One glutamate stands out on the face of sirohydrochlorin cobaltochelatase that this binder covers: a negative charge on a helix otherwise lined with leucine, alanine and threonine. The target, here from Corynebacterium, is an enzyme that loads cobalt into a precursor of vitamin B12. The binder is a nanobody, a single antibody domain that grips mainly through three loops, CDR1 to CDR3. Interfaces were modelled and a score computed from them, so every structure and outcome below is a prediction, not a measurement.

Target sequence: MAIIVLSHGSRHPAAAGAVEELARATEDLTGEVTRAAYLDFTAPTLADAALTLALAGETQATVVPLLFTEGYHARVDVPTVAAEASELTGVDLRVAPVLGTGSDIAALLAARVHDPSAHLVIYSVGSSNAQANAAVERLAVRVGDLTGQSTSCIFATKAAGTPYGLAGVDAQCATHGSAEVLPLFVAPGLLLDLLEPRGVHRIGKTYDGGVPEPLGAALAPIVAARARGGAPGVVHARHSGQVAPVRFPLRGHATSVTVRN

Starting nanobody: QVQLVESGGGLVQAGGSLRLSCAASGYTSGLNINGWYRQAPGKERELVAGIISRVGTTYYADSVKGRFTISRDNAKNTVYLQMNSLKPEDTAVYYCAAANKKNLSEKYWGQGTQVTVSS

Predicted complex (target, then binder):
Amino acid sequence: MAIIVLSHGSRHPAAAGAVEELARATEDLTGEVTRAAYLDFTAPTLADAALTLALAGETQATVVPLLFTEGYHARVDVPTVAAEASELTGVDLRVAPVLGTGSDIAALLAARVHDPSAHLVIYSVGSSNAQANAAVERLAVRVGDLTGQSTSCIFATKAAGTPYGLAGVDAQCATHGSAEVLPLFVAPGLLLDLLEPRGVHRIGKTYDGGVPEPLGAALAPIVAARARGGAPGVVHARHSGQVAPVRFPLRGHATSVTVRN
Amino acid sequence: QVQLVESGGGLVQAGGSLRLSCAASGYTSGLNINGWYRQAPGKERELVAGIISRVGTTYYADSVKGRFTISRDNAKNTVYLQMNSLKPEDTAVYYCAAANKKNLSEKYWGQGTQVTVSS
């Protein structure tokens, strides 16, 4: 069954390339035709991607939203755009669960640690929705449990509290002597770029060249799991205007939830 | 039954233009999804442009966006690909395709037309 990885979209010049690399890595891993699509700012749209699949003879595809938290996009925009694209093209589009903040995301972040003695900073966009921010904070705790390292969570935007962004990361570096930033980002973005300025060299050992590396193509196994329904007991549902909650049945963890950004 | 016939291919200098046509005949009712593909020597066939008839939704591969335009003349049952600012890497056999959104497994192909762009 074909896969569409669905990004919000970004005006950042490197964002589309990173999402396309993730689509290619997902195709290489699964053997399933995989296409990138975007909700906004960037072509192709979900309808454009579905048109390409229809022309390739695909009758159905799974849409994997590249979102770590559930909000308006996950609950409303993605199901709406999928229904419209399906009507236009005749391709049956099924919306998979979001990437989330569960055990597999934690394992991926933990595997990217370079300095086993560093304090770890999970860096995320942040939200005015306290539940979404709490999910990222719990993710940071899981990464700490997996690595045996101290962790904290810093958000790129003021909406989740202060200090935030570069000032927040600098405060962690000052408190702990050094820190390694683990970005909870799919692709390069303007909020991630804000970590670049002012010579943050101590961050730079794990944040070399200014801007931390997003997860990118390393997400391919997780995208594949969402697309396939994952381990037994993963539920994928298609609802008008909603994304159903997904229970992720990995040992020793974790319930996914619907959240608003 | 349904036949798709491409025309308009040929040899052109880099920077030039060509317009490809895909005329559909036979029982064409409900063929509302059209596409142009190309296949260069040693490469896989790739989708270049697509259109959904009457709605006008279009798709373009990044390599051709801004240079190529797909369109449809419903009265003539003909789909066009206007190719401007042609480059040597556009050299390929170009195929048109048609499908019905209500039965995507039923898909029709033309025989192809050669486009050669010389430097």

Residues are numbered sequentially along each chain. The glutamate is the target's E87, and binder K101, in CDR3, meets it with a salt bridge. Nearby, binder I52 and V55 (CDR2) pack against target L88, while binder L104 (CDR3) sits among target A54, T59, G90 and V91. Each mutant below is compared with the parent sequence, the best design so far.

## T57S/A99K/S105E

T57, in CDR2, lightly touches target D48, L51 and L88. In CDR3, A99 has no steady contact and S105 only brushes T59. The triple mutant is predicted to bind better, so all three mutations enter the parent sequence. S57 now hydrogen-bonds to D48, and K99 hydrogen-bonds to the backbone of A54 and packs against it; E105 finds no steady partner. Lysine's longer side chain probably reaches target surface that alanine could not, though the three changes can't be separated.

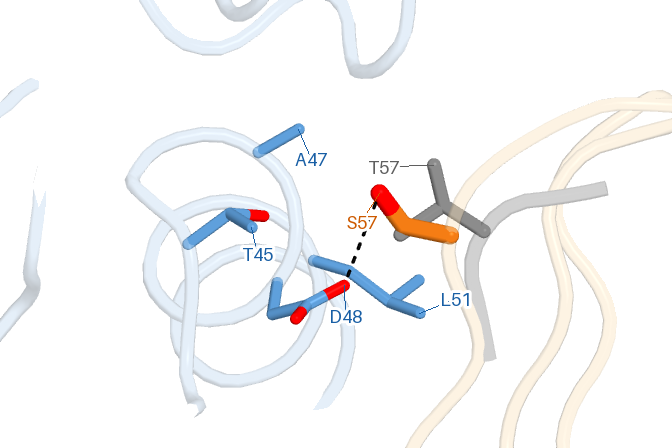
T57S near target T45, A47, D48 and L51, with the old side chain in gray, the new one in orange and the target's residues in blue. These views use one predicted model apiece and draw its polar contacts as dashes; the discussion ignores those that don't recur across predictions.

## T58A/N100H

T58, in CDR2, grazes target D48 and L51; N100, in CDR3, has no steady contact. Predicted binding is weaker, and the parent sequence stands. A58 still grazes D48 but no longer reaches L51, perhaps because alanine is smaller. H100 gains nothing, and small gains elsewhere, such as I33 packing on L51, don't explain the loss.

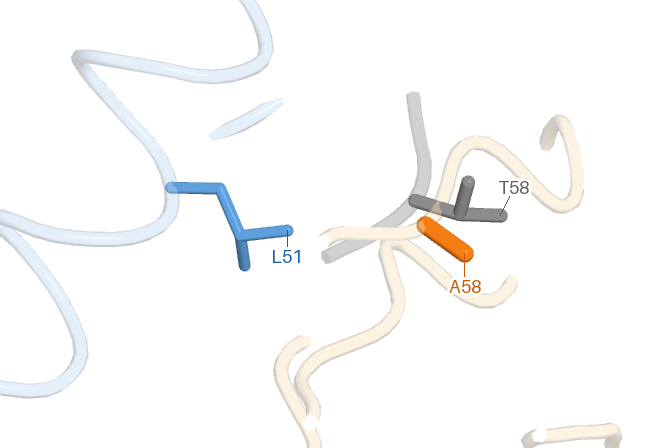
T58A beside target L51.

## G35W/T58L

G35, in CDR1, lightly touches target L55, and T58 is again the residue grazing D48 and L51. This pair is strongly disfavored by the calculation, so neither mutation is kept. The model settles on no reliable pose, leaving no new contacts to read. Tryptophan is far bulkier than glycine, and lack of room is a plausible cause.

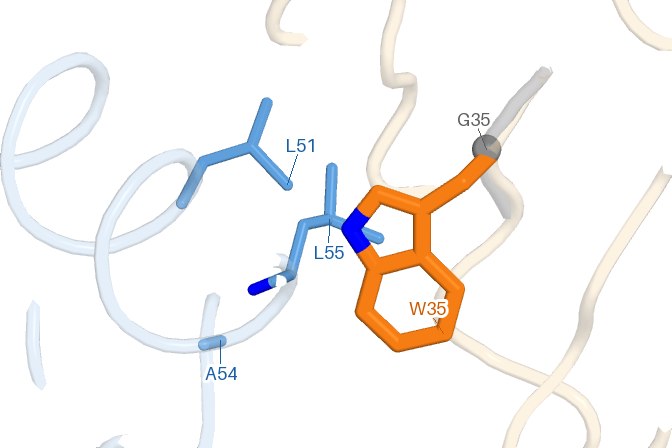
G35W near target L51, A54 and L55.

## S29L/N34A

Both residues are in CDR1. S29 has no steady contact with the target, and N34 lightly touches L55. The mutant is favored by the calculation, and both mutations join the parent sequence. Yet L29 still touches nothing steadily and A34 touches L55 much as before. Around them, binder I33 trades T89 for L51, R45 packs on V259, and S57 loses its hydrogen bond to D48. These mixed changes don't clearly explain the gain.

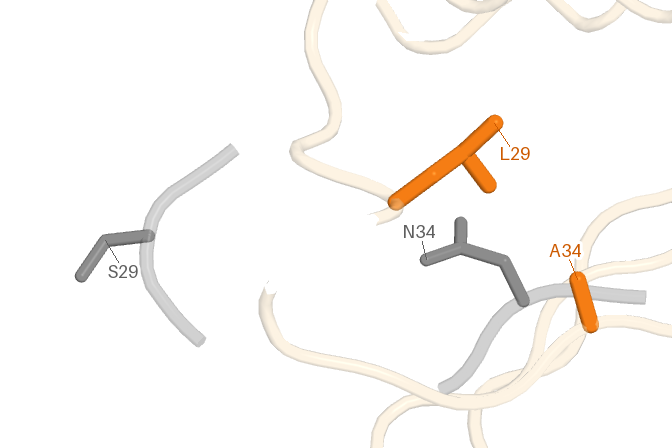
S29L and N34A, with no target residue close enough to be drawn.

## S57I/T58I

These CDR2 neighbors both lie lightly against target D48 and L51. Swapping both for isoleucine is predicted to impair binding severely, and the parent sequence is unchanged. No dependable pose emerges. Isoleucine is bulky and greasy, which may suit a spot beside charged D48 poorly, but the pair doesn't show which mutation matters more.

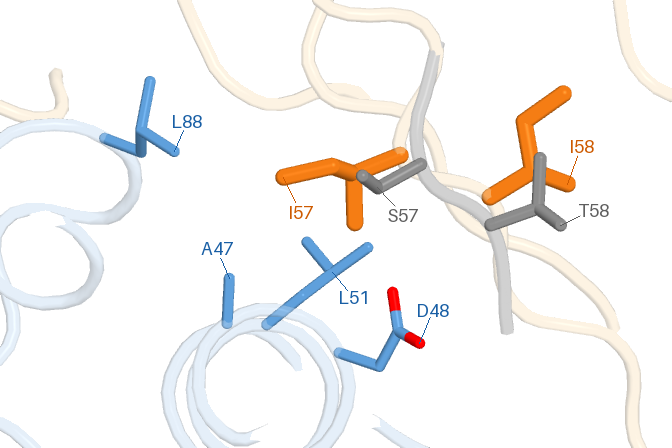
S57I and T58I near target A47, D48, L51 and L88.

## I52F/S57R/Y59L

I52 is the center of CDR2's greasy contact, packing on target A47, L51, L88 and T89. S57 brushes D48 and L51, and Y59 packs on T52. Predicted binding is far weaker with the three mutations, which are dropped. The model offers no trustworthy pose. Phenylalanine is larger than isoleucine and may crowd the space among those residues; R57, despite a charge opposite to D48's, doesn't rescue the mutant.

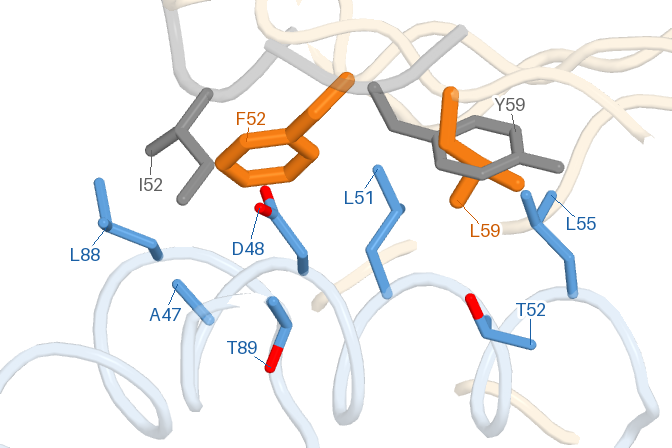
I52F and Y59L near target A47, D48, L51, T52, L55, L88 and T89.

## Y59N/K102R/K107Q

Y59 packs on target T52. In CDR3, K102 has no steady contact and K107 lightly touches L55 and V259. The calculation favors this mutant, and all three mutations are carried forward. N59 hydrogen-bonds to T52 and to the backbone of D48, and packs on D48. Q107 packs on T255, while R102 remains without a steady contact. The binder also shifts: K99 now packs on L55 and Y108 on V257, at the cost of contacts with V259. A small polar side chain probably suits the ground between D48 and T52, but the shift and the other mutations may contribute.

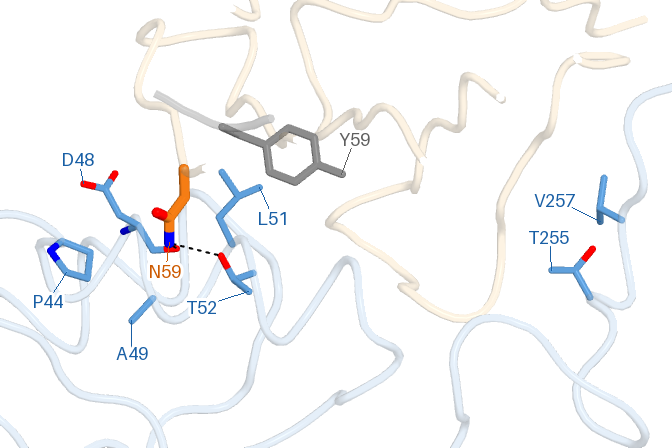
Y59N near target P44, D48, A49, L51, T52, T255 and V257.

## I33L/I51Y/L104I

I33, in CDR1, packs on target L51 and L55; I51, in CDR2, only grazes L51; L104 packs on A54, T59, G90 and V91. The mutant is predicted to bind much worse, so the parent sequence keeps its originals. No pose can be relied on. Two of the mutations merely exchange leucine and isoleucine, so greasiness alone may not be enough and shape may count, although the larger I51Y could also be to blame.

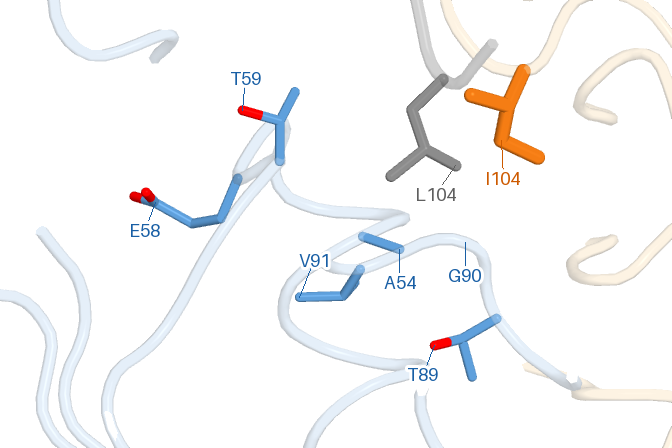
L104I near target A54, E58, T59, T89, G90 and V91.

## G35N/I52R/K99G

G35 lightly touches target L55. I52 packs on A47, L51, L88 and T89, and K99 holds A54 by a hydrogen bond to its backbone while packing on A54 and L55. Together the mutations are strongly disfavored, and none is kept. The modelled pose is not dependable. I52R would place a positive charge among mostly greasy residues, a likely penalty, while K99G removes the side chain that makes the A54 contacts.

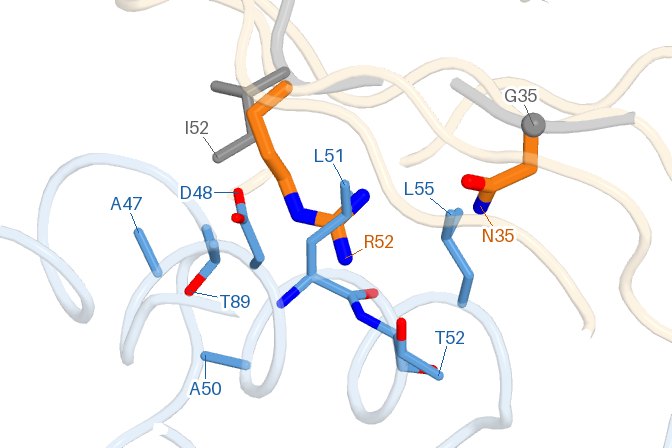
G35N and I52R near target D48, L51, T52, L55 and T89, with A47 and A50 also drawn.

## T58I/E105Q

T58 still grazes target D48 and L51; E105 lightly touches T255. Predicted binding drops sharply, and the parent sequence stays. I58 makes the same light contacts as threonine did, and Q105 even gains a hydrogen bond between its backbone and that of V257. The pose moves, however, and I52 loses A47 while Y108 loses V257. Those losses seem modest for so large a drop, and the contacts don't fully explain it.

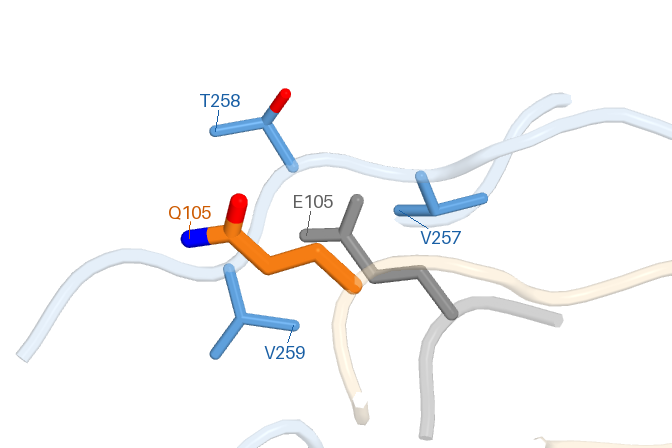
E105Q near target V257, T258 and V259.

## A34L/I52L

A34 lightly touches target L55, and I52 packs on A47, L51, L88 and T89. The double mutant is predicted to bind far worse and is set aside. L34 touches L55 as lightly as alanine did, but L52 keeps only L51 and T89. The pose shifts, Y37 no longer packs on L55, and N59 loses its hydrogen bond to the backbone of D48. Leucine's different shape may fit this spot less well, though A34L could also drive the shift.

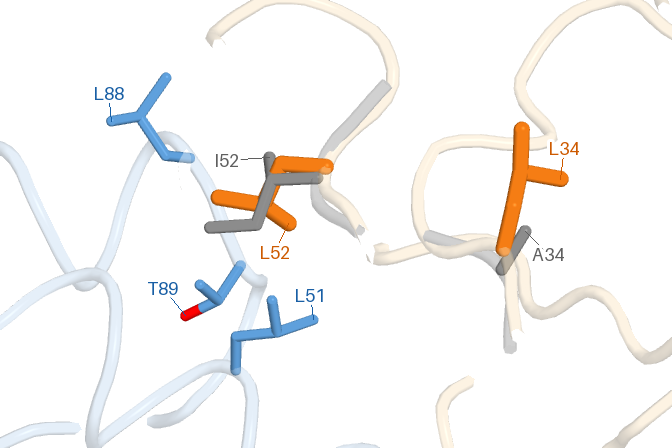
I52L and A34L near target L51, L88 and T89.

## N59D/L104G/Y108F

N59 bonds to target T52 and the backbone of D48; L104 packs on A54, T59, G90 and V91; Y108, in CDR3, packs on V257. This combination is heavily disfavored by the calculation, so the parent sequence is retained. D59 keeps T52 but loses D48, where two negative charges would probably repel. G104 and F108 have no steady contacts, and K99 stops packing on A54 and L55. Which loss costs most can't be told.

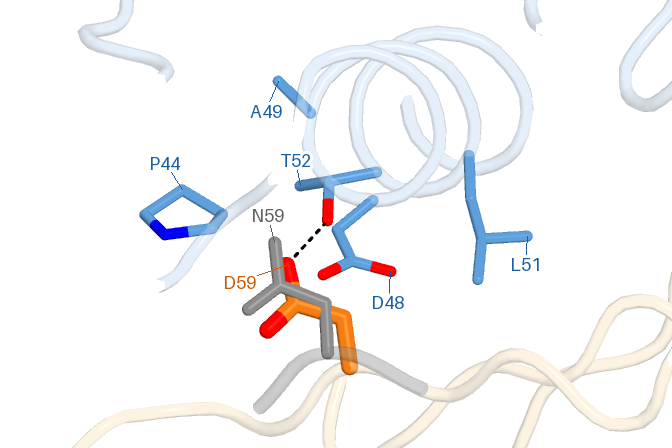
N59D near target P44, D48, A49, L51 and T52.

## G50L/T58I/N59S

G50, in CDR2, lightly touches target L51 and L55, beside T58's light contacts and N59's bonds to T52 and D48. The mutant is predicted to bind much worse, and nothing is carried forward. It yields no believable pose. Leucine may be too large where glycine sits; serine is also shorter than asparagine, but its share of the effect is unknown.

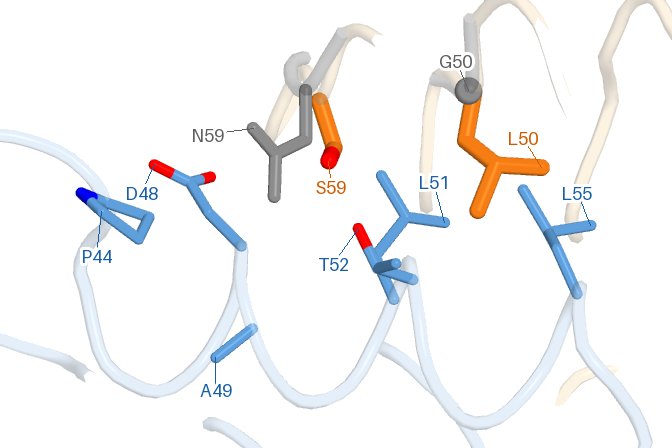
G50L and N59S near target P44, D48, A49, L51, T52 and L55.

## I52N/N59Q/L104Y

I52 and L104 are two of the main greasy contacts, the first on target A47, L51, L88 and T89, the second on A54, T59, G90 and V91. N59 holds D48 and T52. Predicted binding is far weaker, leaving the parent sequence as it was. The model finds no steady arrangement. I52N swaps a greasy side chain for a polar one in mostly greasy surroundings, a plausible part of the problem.

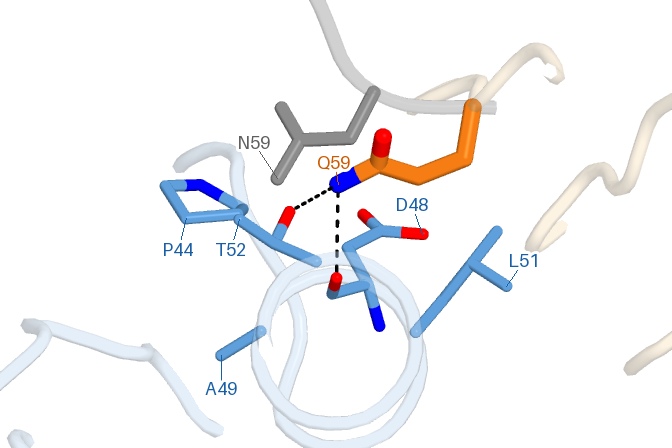
N59Q near target P44, D48, A49, L51 and T52.

## A34L/K99M/Q107L

A34 lightly touches target L55, K99 bonds to the backbone of A54 and packs on A54 and L55, and Q107 packs on T255. The three mutations are predicted to impair binding greatly and are not adopted. No convincing pose results. Methionine is long and greasy but lacks lysine's charge and cannot replace its side-chain hydrogen bond, which may matter here.

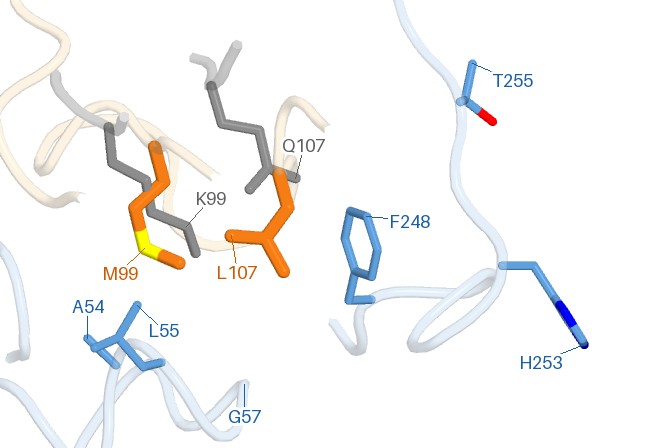
K99M and Q107L near target A54, L55, G57, F248, H253 and T255.

## L104I/E105F/Q107L

L104 packs on target A54, T59, G90 and V91, E105 lightly touches T255, and Q107 packs on T255. The calculation strongly disfavors the mutant, and the parent sequence remains. I104 only grazes T59 and G90. F105 does pack on T59, but L107 leaves T255 for a light touch on L55, and K99 no longer packs on A54 or L55. The weaker hold around L104 probably outweighs the new aromatic contact.

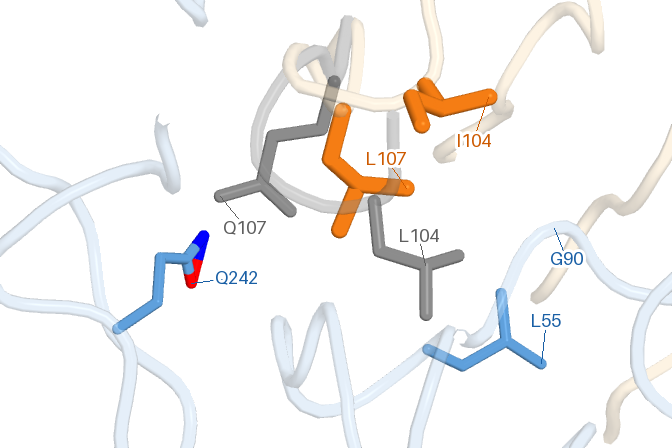
L104I and Q107L near target L55, G90 and Q242.

## G50R/I51V/L104D

G50 lightly touches target L51 and L55, I51 grazes L51, and L104 packs on A54, T59, G90 and V91. Predicted binding is much weaker, and no mutation is kept. The pose is unreliable. L104D puts a negative charge where a greasy side chain had packed, a likely source of trouble, though G50R also adds bulk and charge.

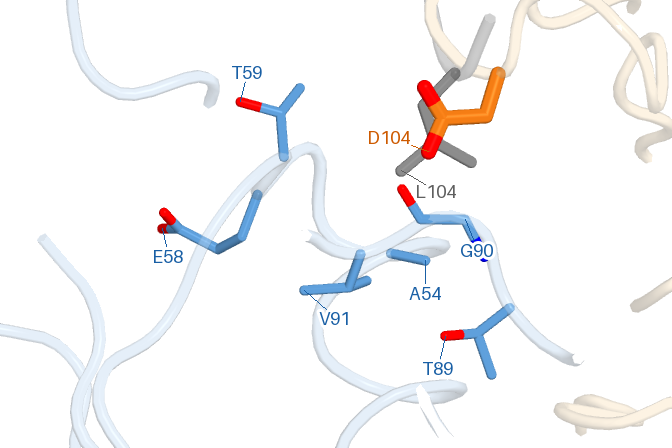
L104D near target A54, E58, T59, T89, G90 and V91.

## The resulting design

The best design overall is the Y59N/K102R/K107Q mutant, which also carries T57S, A99K, S105E, S29L and N34A. It is predicted to bind far better than the starting nanobody, with moderate confidence in its modelled interface.

Final nanobody: QVQLVESGGGLVQAGGSLRLSCAASGYTLGLNIAGWYRQAPGKERELVAGIISRVGSTNYADSVKGRFTISRDNAKNTVYLQMNSLKPEDTAVYYCAAKNKRNLEEQYWGQGTQVTVSS

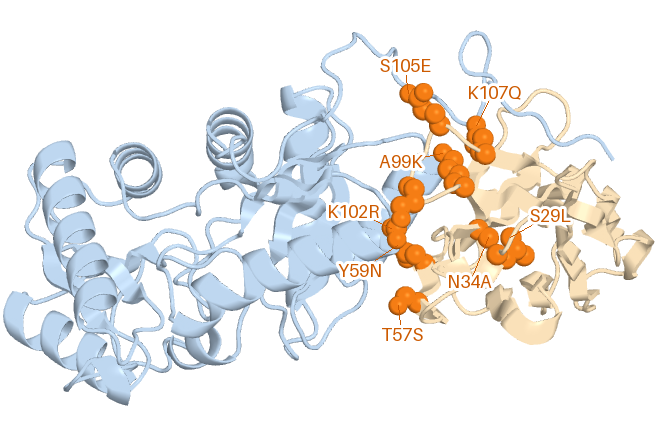
The whole final complex, with the target in pale blue, the binder in pale orange and the side chains that differ from the start as orange spheres.

## What this target wants from a binder

The predictions favor a greasy core with selective polar contacts around it. Binder I52 fills the patch formed by target A47, L51, L88 and T89, and L104 covers A54, T59, G90 and V91. Every mutant that changes either residue scores much worse, including those with close relatives such as I52L and L104I. Other mutations were always present, so the case for exactly these side chains is strong but not isolated.

Around that core, the predictions favor a small polar residue at position 59, where asparagine reaches D48 and T52; leucine, aspartate, serine and glutamine all appear only in disfavored mutants. Lysine at 99 suits the backbone of A54 and the side of L55, with glycine and methionine both in mutants that fare badly. Glutamine at 107 can pack on T255, while leucine there accompanies large losses. K101 pairs naturally with E87, but it was never varied, so its importance is inferred from charge alone.

The tight spots call for restraint. Large residues at G35 and G50, and leucine at A34, occur only in strongly disfavored mutants. T58 is best left alone on this evidence: alanine, leucine and isoleucine all come with weaker predicted binding, always alongside another mutation. Serine at 57 is compatible with better predicted binding, whereas isoleucine and arginine are not supported. What to avoid, then, is bulk beside the glycines, charge or polarity in the greasy core, and a second negative charge facing D48.